# Editing a minibinder against UreD

The target was urease accessory protein UreD from Alphaproteobacteria.

Target sequence: MPAQSIPAAEHRHAPPTPRNVPESPALERARGEVRLTIRSDGGVPRLETLYQSGSAKARLPRNPAGAAPEAILLNTAGGVTGGDRLTWRVDIERSARAVVTTQAAERIYRRSTGIAEIETTLTVGADGRLDWLPQETILFDRSALSRRLVAEVDPGATLLAAEAIVLGRAAMGEATRDVFVSDTWRIRRGGRLVFADGVRFDGDAAAIMAGPATGKGAVAFATLVLVAPDAEARLDVARAALSTPHGEAGASAWNGLLVARLVAPAGQALRADLIRLVEALRGVAMPRVWYC

Starting binder sequence: SKNFEKYGLSEEKIKKMSSKELIAMMEKVAIEKGNEEALVAVKNEAQFLKQAGGFDINEKQLERIIKQKLVQLLIRLLES

This is the structural model for those sequences.
Amino acid sequence: MPAQSIPAAEHRHAPPTPRNVPESPALERARGEVRLTIRSDGGVPRLETLYQSGSAKARLPRNPAGAAPEAILLNTAGGVTGGDRLTWRVDIERSARAVVTTQAAERIYRRSTGIAEIETTLTVGADGRLDWLPQETILFDRSALSRRLVAEVDPGATLLAAEAIVLGRAAMGEATRDVFVSDTWRIRRGGRLVFADGVRFDGDAAAIMAGPATGKGAVAFATLVLVAPDAEARLDVARAALSTPHGEAGASAWNGLLVARLVAPAGQALRADLIRLVEALRGVAMPRVWYC
Amino acid sequence: SKNFEKYGLSEEKIKKMSSKELIAMMEKVAIEKGNEEALVAVKNEAQFLKQAGGFDINEKQLERIIKQKLVQLLIRLLES
Repeated sequence: MPAQSIPAAEHRHAPPTPRNVPESPALERARGEVRLTIRSDGGVPRLETLYQSGSAKARLPRNPAGAAPEAILLNTAGGVTGGDRLTWRVDIERSARAVVTTQAAERIYRRSTGIAEIETTLTVGADGRLDWLPQETILFDRSALSRRLVAEVDPGATLLAAEAIVLGRAAMGEATRDVFVSDTWRIRRGGRLVFADGVRFDGDAAAIMAGPATGKGAVAFATLVLVAPDAEARLDVARAALSTPHGEAGASAWNGLLVARLVAPAGQALRADLIRLVEALRGVAMPRVWYC
Repeated sequence: SKNFEKYGLSEEKIKKMSSKELIAMMEKVAIEKGNEEALVAVKNEAQFLKQAGGFDINEKQLERIIKQKLVQLLIRLLES
């Protein structure tokens, strides 16, 4: 039997197999989890619990007095590939507030086997607020991703959530001709499912997004949802922020939801449009890591 | 593609359908399949469309965004 300790061989002599992305049998999958709880202590939001495991970490830098805590999630593996799993859990207790973002864009590498999994669970208690603002997820050609966002929002609470997908690496001129993605949102308010969304394709994602029936060759897209008792009152602000987009964008509001959808021919154009919208809705700047 | 054909659909037919026609068909399919999440998603897009023609929003741009999302939801619905 040839040596199989690491894919160094062939043979002769050889040499190892290339290993630019993790390959993991079921027993050796890379995993990471963050569980983060913020509570209100006398009207002051404070970190109550931070659990971290595997490649997933969270940092809470010192904030200016009076500002909501900002948690920055990061993946120390630098990306996710088939068989890997990242789990983010954020719990905002009654009357607490936080902003949660990510250190950088998440990279979904080409797979050899399996599907990358990202699961996000958000809970916002009575009179609480969460701004969930991860940076974009970049799908490499030949990647496979299953991602889920599940949120439980108290009827008197506020959730501002935005997620973006970018097809391929612009600097590489990458065409995403073989991509699997299943990406879903499920938001419950007071226990009732009020927002559901999904993206699913298996194959030439660039061609699907480029088709005349589906748009102007967009390679980047985002959805933003504001869940709040006063969400409809924010519609004019959102539409004003989207009035001169680099890409294409629209917003609507109904029944305590404001939804915006953005598409763009490039990740930078999408980012610019998303920053304008989010800053208008928040009344303050994006988390600083969005500008690095 | 093949799932489209099973339901009497083609890329050309979908290209010619309005967003309202797509929504109506997708609601019927979601009910037939008992897919509550898909039904909520389609109803969300129906509400999004109802707001079309708001201030300063390019109607053609909004229609393309809505149609793009509906096609993505349709792909998911037919695979369910």

All structures and binding outcomes described here were computed predictions rather than laboratory measurements.

1. The first candidate combined N44D and Q51I on binder helix 4. In the starting design, which served as the reference, N44 hydrogen-bonded to the target backbone at V194 and A196, and Q51 did so at A253. Predicted affinity was far lower, and both edits were dropped. The candidate could not be placed reliably on UreD, so there were no new contacts to inspect. Neither new side chain normally donates a hydrogen bond, and aspartate may have put a charge in a sheltered spot, but the blame could not be divided between them.

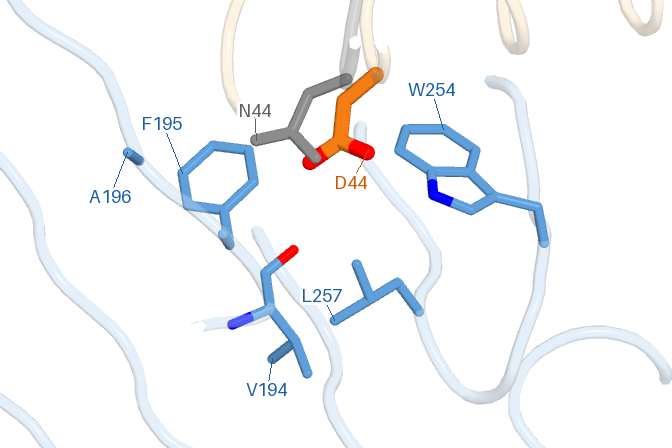
N44D is overlaid on the earlier design's pose near target V194, F195, A196 and W254, with the old side chain gray, the new one orange and target residues blue. The close-ups each come from a single predicted structure, whose polar contacts are dashed; only those that persist from model to model count as bonds in the text.

2. A41L enlarged a helix 4 alanine that rested against target A196. Predicted affinity increased, and this candidate became the reference. The leucine reached target D197 as well as A196, and the binder shifted. Binder Q61 and L62 gained backbone hydrogen bonds to target E248, while binder R64 lost its salt bridge to that residue. The benefit may have come from fuller packing, the adjusted pose or both.

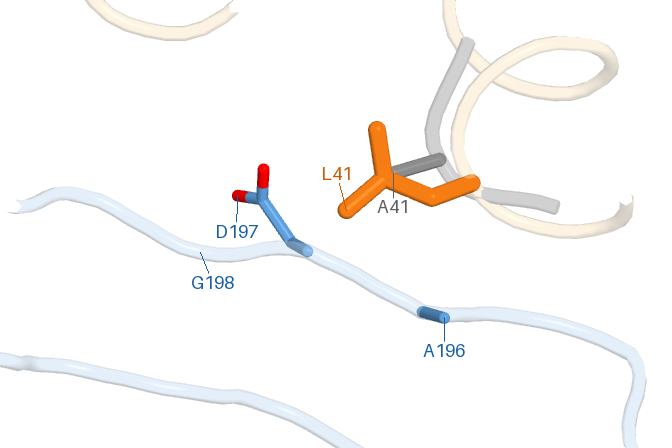
A41L is shown beside target A196, D197 and G198.

3. E59Q removed the charge from a binder loop residue that only grazed target E248 and A249. Predicted affinity was essentially unchanged, so the reference stayed. The glutamine was just as peripheral, which suggested that there had been little repulsion from target E248 to relieve.

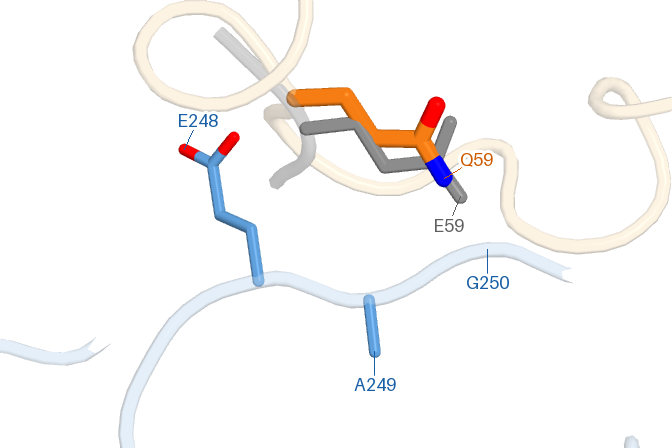
E59Q is shown with target E248, A249 and G250.

4. E59R reversed the charge of the same glutamate at the fringe of target E248 and A249. The candidate scored level with the reference and was set aside. The arginine hydrogen-bonded to the backbone of target A249, while binder Q61 lost contact with target G217. A hydrogen bond at the rim competes with water, which may be why it added so little.

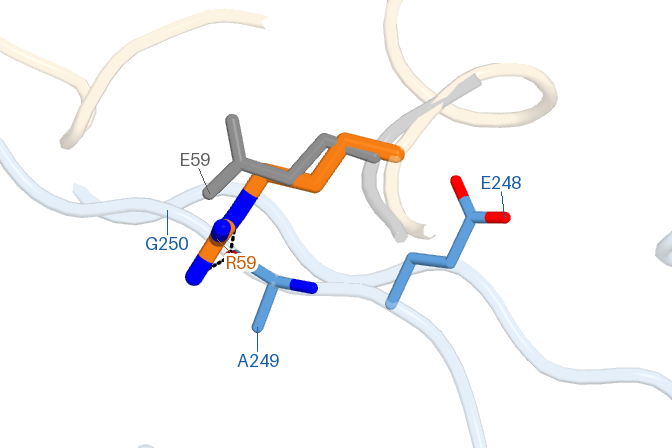
E59R appears near target E248, A249 and G250.

5. On binder helix 5, R76Y replaced an arginine that lay against target R200, with their positive charges close together. The predicted effect was neutral, and the edit was not kept. Tyrosine preserved the contact without the like charge, but binder Q61 and Q68 lost some packing elsewhere. Either the repulsion was mild or those losses offset its removal.

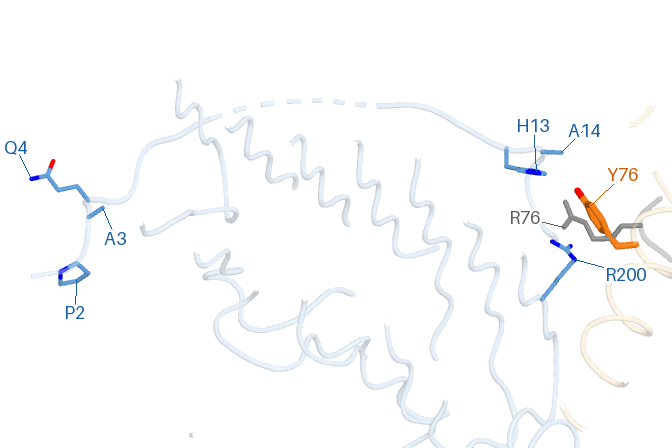
R76Y is shown with target R200 and N-terminal target residues including P2, Q4 and H13.

6. F48I shrank a helix 4 phenylalanine that spread across target G250, A251, S252, W254, V259 and R261. Predicted affinity held about steady, and the reference kept F48. Isoleucine touched only W254 and V259 of that patch. The ring's broad footprint apparently contributed less than its size suggested.

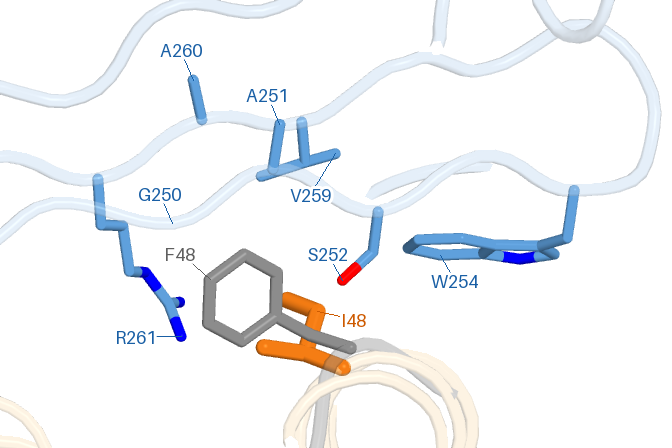
F48I sits among target G250, S252, W254, V259 and R261.

7. N44V changed the binder asparagine that hydrogen-bonded to the backbone of target V194 and A196 and leaned on target F195 and W254. This candidate scored on a par with the reference and was not carried forward. Valine gave up the hydrogen bonds but stayed against both aromatic residues, so nonpolar packing may have compensated. The first candidate's large drop therefore probably reflected the aspartate's charge, Q51I or their combination, more than the loss of asparagine itself.

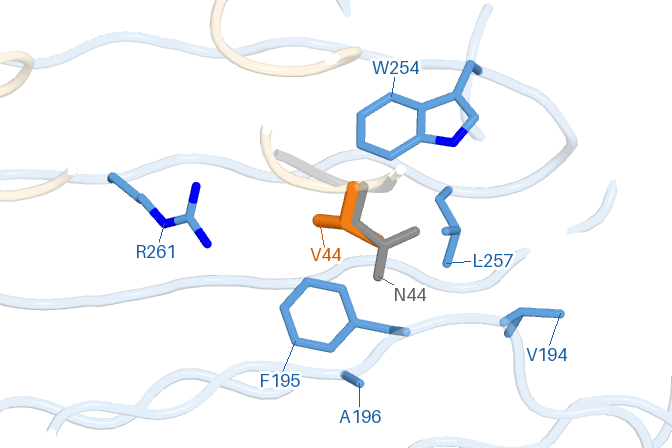
N44V is shown against target V194, F195, A196 and W254.

8. K69L replaced a helix 5 lysine that formed a salt bridge with target D197 and lay along target G198 and V199, near the positive charge of target R261. Predicted affinity decreased, and the edit was discarded. Leucine retained only the V199 contact, and binder Q68 came away from target F201. The salt bridge and the lysine's long reach were probably worth more than any repulsion from R261 cost.

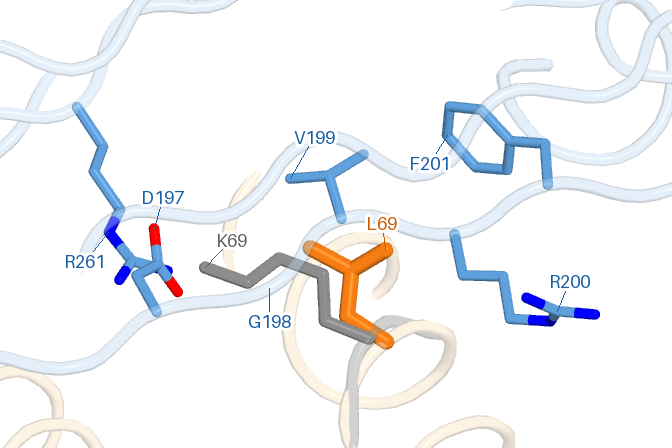
K69L is drawn with target D197, G198, V199 and R261.

9. R64E reversed the charge of a helix 5 arginine that hydrogen-bonded to the backbone of target M209. There was no clear change in predicted affinity, and the reference stood. The glutamate lost that bond and settled against target G211. With either charge tolerated, this position did not appear to depend on a particular electrostatic pairing.

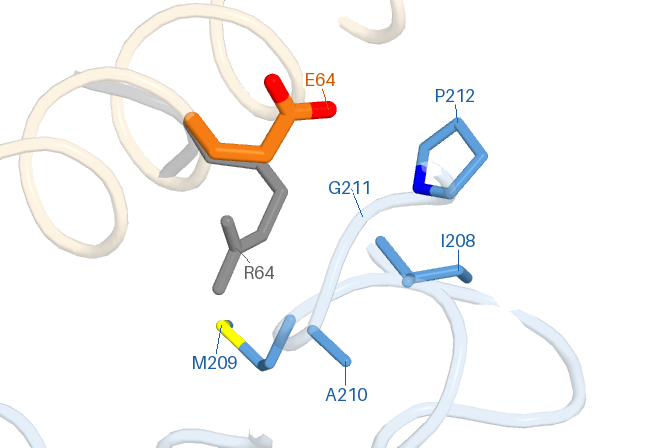
R64E lies beside the target stretch from I208 to P212.

10. This candidate paired A52N, at a binder loop position with no consistent target contact, with I65F, at a helix 5 position touching target M209 and V263. Predicted affinity was higher, and both edits joined A41L in the new reference. Binder N52 met target G250 and hydrogen-bonded to the backbone of target A251. Binder F65 kept the isoleucine's partners and added target V199, F201 and F221. The ring plausibly filled this hydrophobic pocket more completely while the asparagine secured the loop, though neither edit was tested alone.

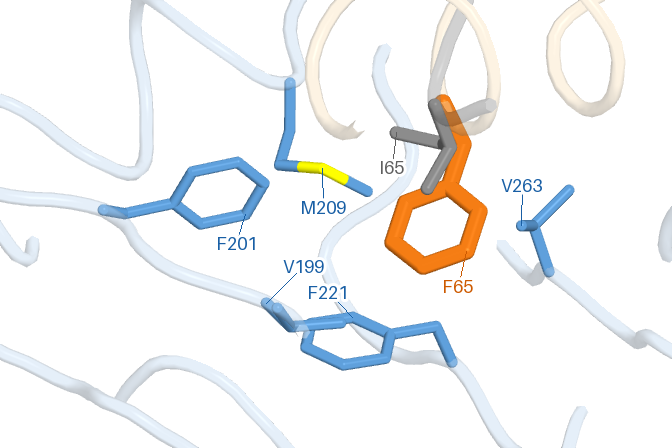
I65F is shown among target V199, F201, M209, F221 and V263.

11. E45L and Q47E were made together on helix 4. Binder E45 had a salt bridge to target R261 but also sat near the negative charge of target D197, while binder Q47 rested on target W254. The predicted effect was negligible, and neither edit was retained. L45 made only glancing contact with the glutamate's neighbors, and E47 stayed on W254. Removing an attraction and a repulsion together may have left the balance where it was.

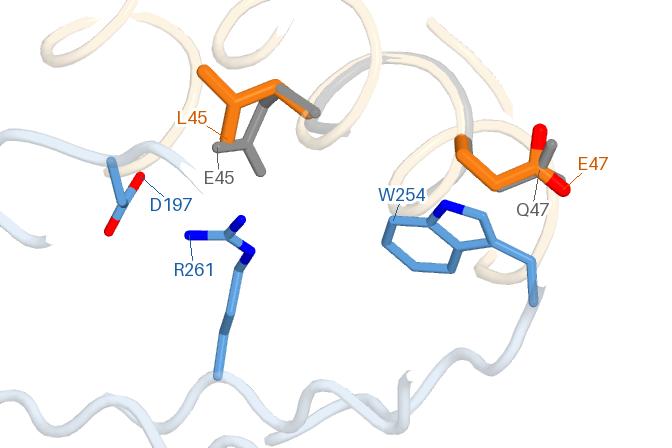
E45L and Q47E appear with target D197, W254 and R261.

12. I31K put a charge on binder helix 3, where the isoleucine had no lasting contact with UreD. The candidate scored about the same as the reference, which remained in place. The lysine found no steady partner either, as expected for a position away from the interface.

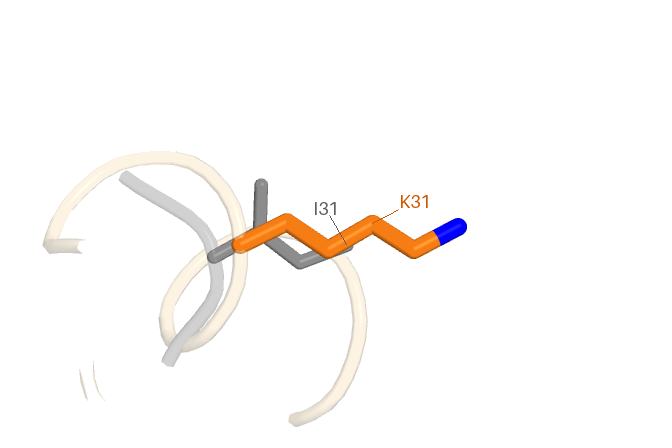
I31K is shown with no target residue near enough to draw.

13. L41A restored the original alanine, alongside Q61P on helix 5. Binder L41 touched target A196 and D197, and binder Q61 hydrogen-bonded to target E248 and the backbone of target K216. Predicted affinity hardly moved, and the reference kept L41 and Q61. Alanine contacted only A196, and proline rested on K216 without those hydrogen bonds. Binder L62 and Q68 gained packing against target E248 and F201, respectively. The proline may have offset the loss of leucine, or leucine may have mattered less once N52 and F65 were present.

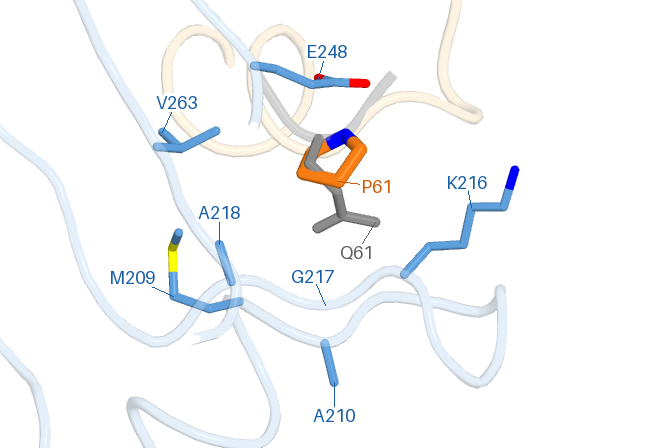
Q61P is drawn near target K216, G217, E248 and V263.

14. K60H and Q68H introduced histidines at a binder loop position that skimmed target E248 and a helix 5 position that touched target I208. Predicted affinity was comparable to that of the reference, and the pair was left behind. H60 remained marginal, while H68 kept I208, reached target F201 and hydrogen-bonded to the backbone of target R200. The contacts alone did not explain why these additions brought no gain.

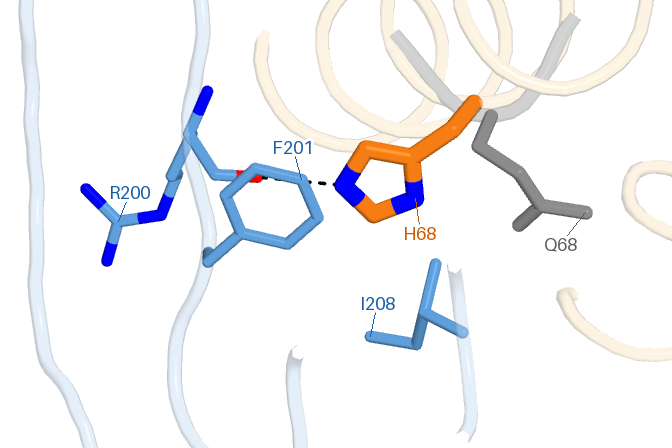
Q68H is shown beside target R200, F201 and I208.

15. L73I and R76Q altered helix 5 residues that lay against target G198 and R200, respectively. Together their predicted effect was neutral, leaving the reference unchanged. I73 had little contact with G198, while Q76 stayed against R200. As with tyrosine earlier, removing the charge at binder position 76 brought no evident benefit, which suggested that the repulsion there was modest.

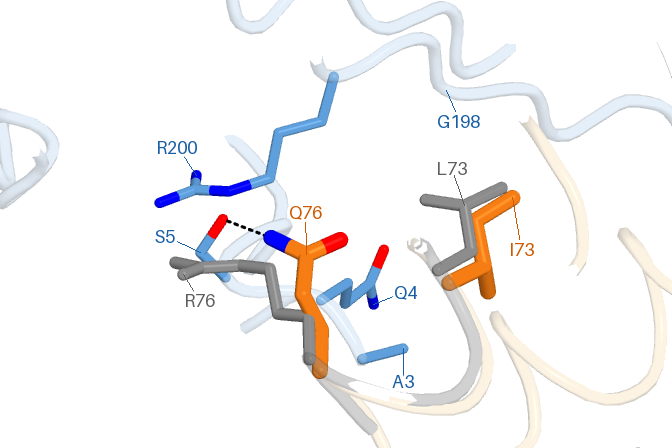
R76Q and L73I appear with target G198, R200 and A3 to S5.

16. F48T was combined with Q61H. In the reference, binder F48 covered target G250, A251, A260 and R261, and binder Q61 hydrogen-bonded with target K216 and E248. The candidate roughly tied with the reference and was not adopted. Threonine contacted target S252 and W254 instead, histidine preserved the glutamine's interactions, and binder N52 gained a hydrogen bond to S252. Position 48 again seemed able to manage without a ring, perhaps helped here by that new bond.

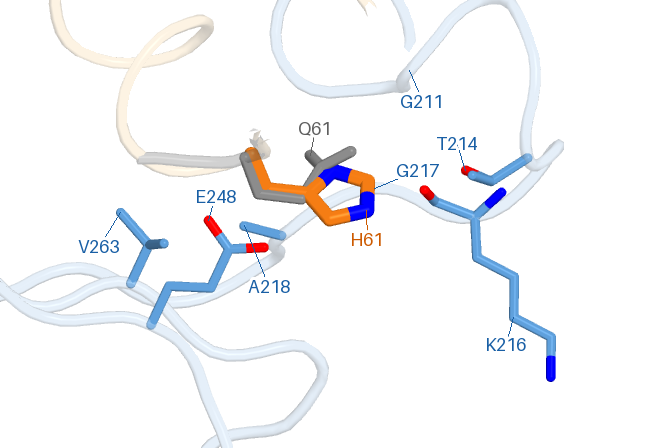
Q61H is shown with target K216, G217, E248 and V263.

17. L62H and Q68L both fell on helix 5. Binder L62 nestled against target A249, R261 and V263, with a backbone hydrogen bond to target E248, and binder Q68 touched target I208. The predicted effect was negative, and both edits were rejected. H62 contacted target A249, G250 and V263 but lost R261 and the E248 bond. L68 added target F201, while binder N52 and R64 lost some packing. A polar ring may have fitted the leucine's site poorly, although a cost from Q68L could not be excluded.

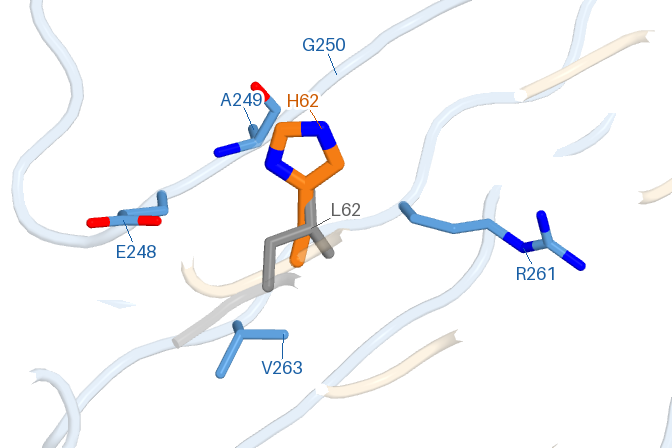
L62H is drawn among target E248, A249, G250, R261 and V263.

The best design overall was candidate 10, carrying A41L, A52N and I65F. Its predicted affinity was far higher than that of the starting design, and its interface was modelled with confidence.

Final binder sequence: SKNFEKYGLSEEKIKKMSSKELIAMMEKVAIEKGNEEALVLVKNEAQFLKQNGGFDINEKQLERFIKQKLVQLLIRLLES

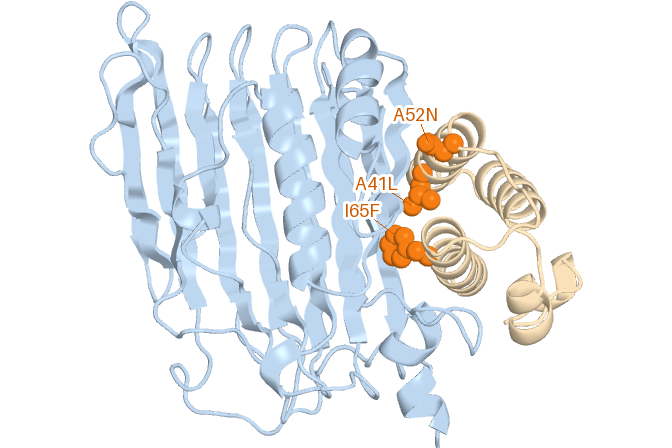
The final complex is shown with the target pale blue, the binder pale orange and the side chains that differ from the start as orange spheres.

The predictions favored a binder that laid helices 4 and 5 across UreD's strands, with hydrophobic side chains at a few well-fitting sites. These included phenylalanine at binder position 65, in the pocket of target V199, F201, M209, F221 and V263, and probably leucine at 62, beside target A249 and V263. Leucine at 41, over target A196 and D197, helped when introduced, although it was dispensable in a later combination. The favored polar residues on the binder were lysine at 69, paired with target D197, and asparagine at 52, bonded to the target backbone, whose contribution could not be separated from that of F65.

The changes to avoid, according to the predictions, were K69L, the pair N44D and Q51I, and the pair L62H and Q68L. An uncharged residue at binder position 44 and glutamine at 51 were therefore the cautious choices. Binder positions 31, 45, 47, 48, 59, 60, 61, 64, 73 and 76 tolerated the replacements tried, some only in pairs. An extra hydrogen bond or the removal of a like charge at the rim was not enough to raise predicted affinity.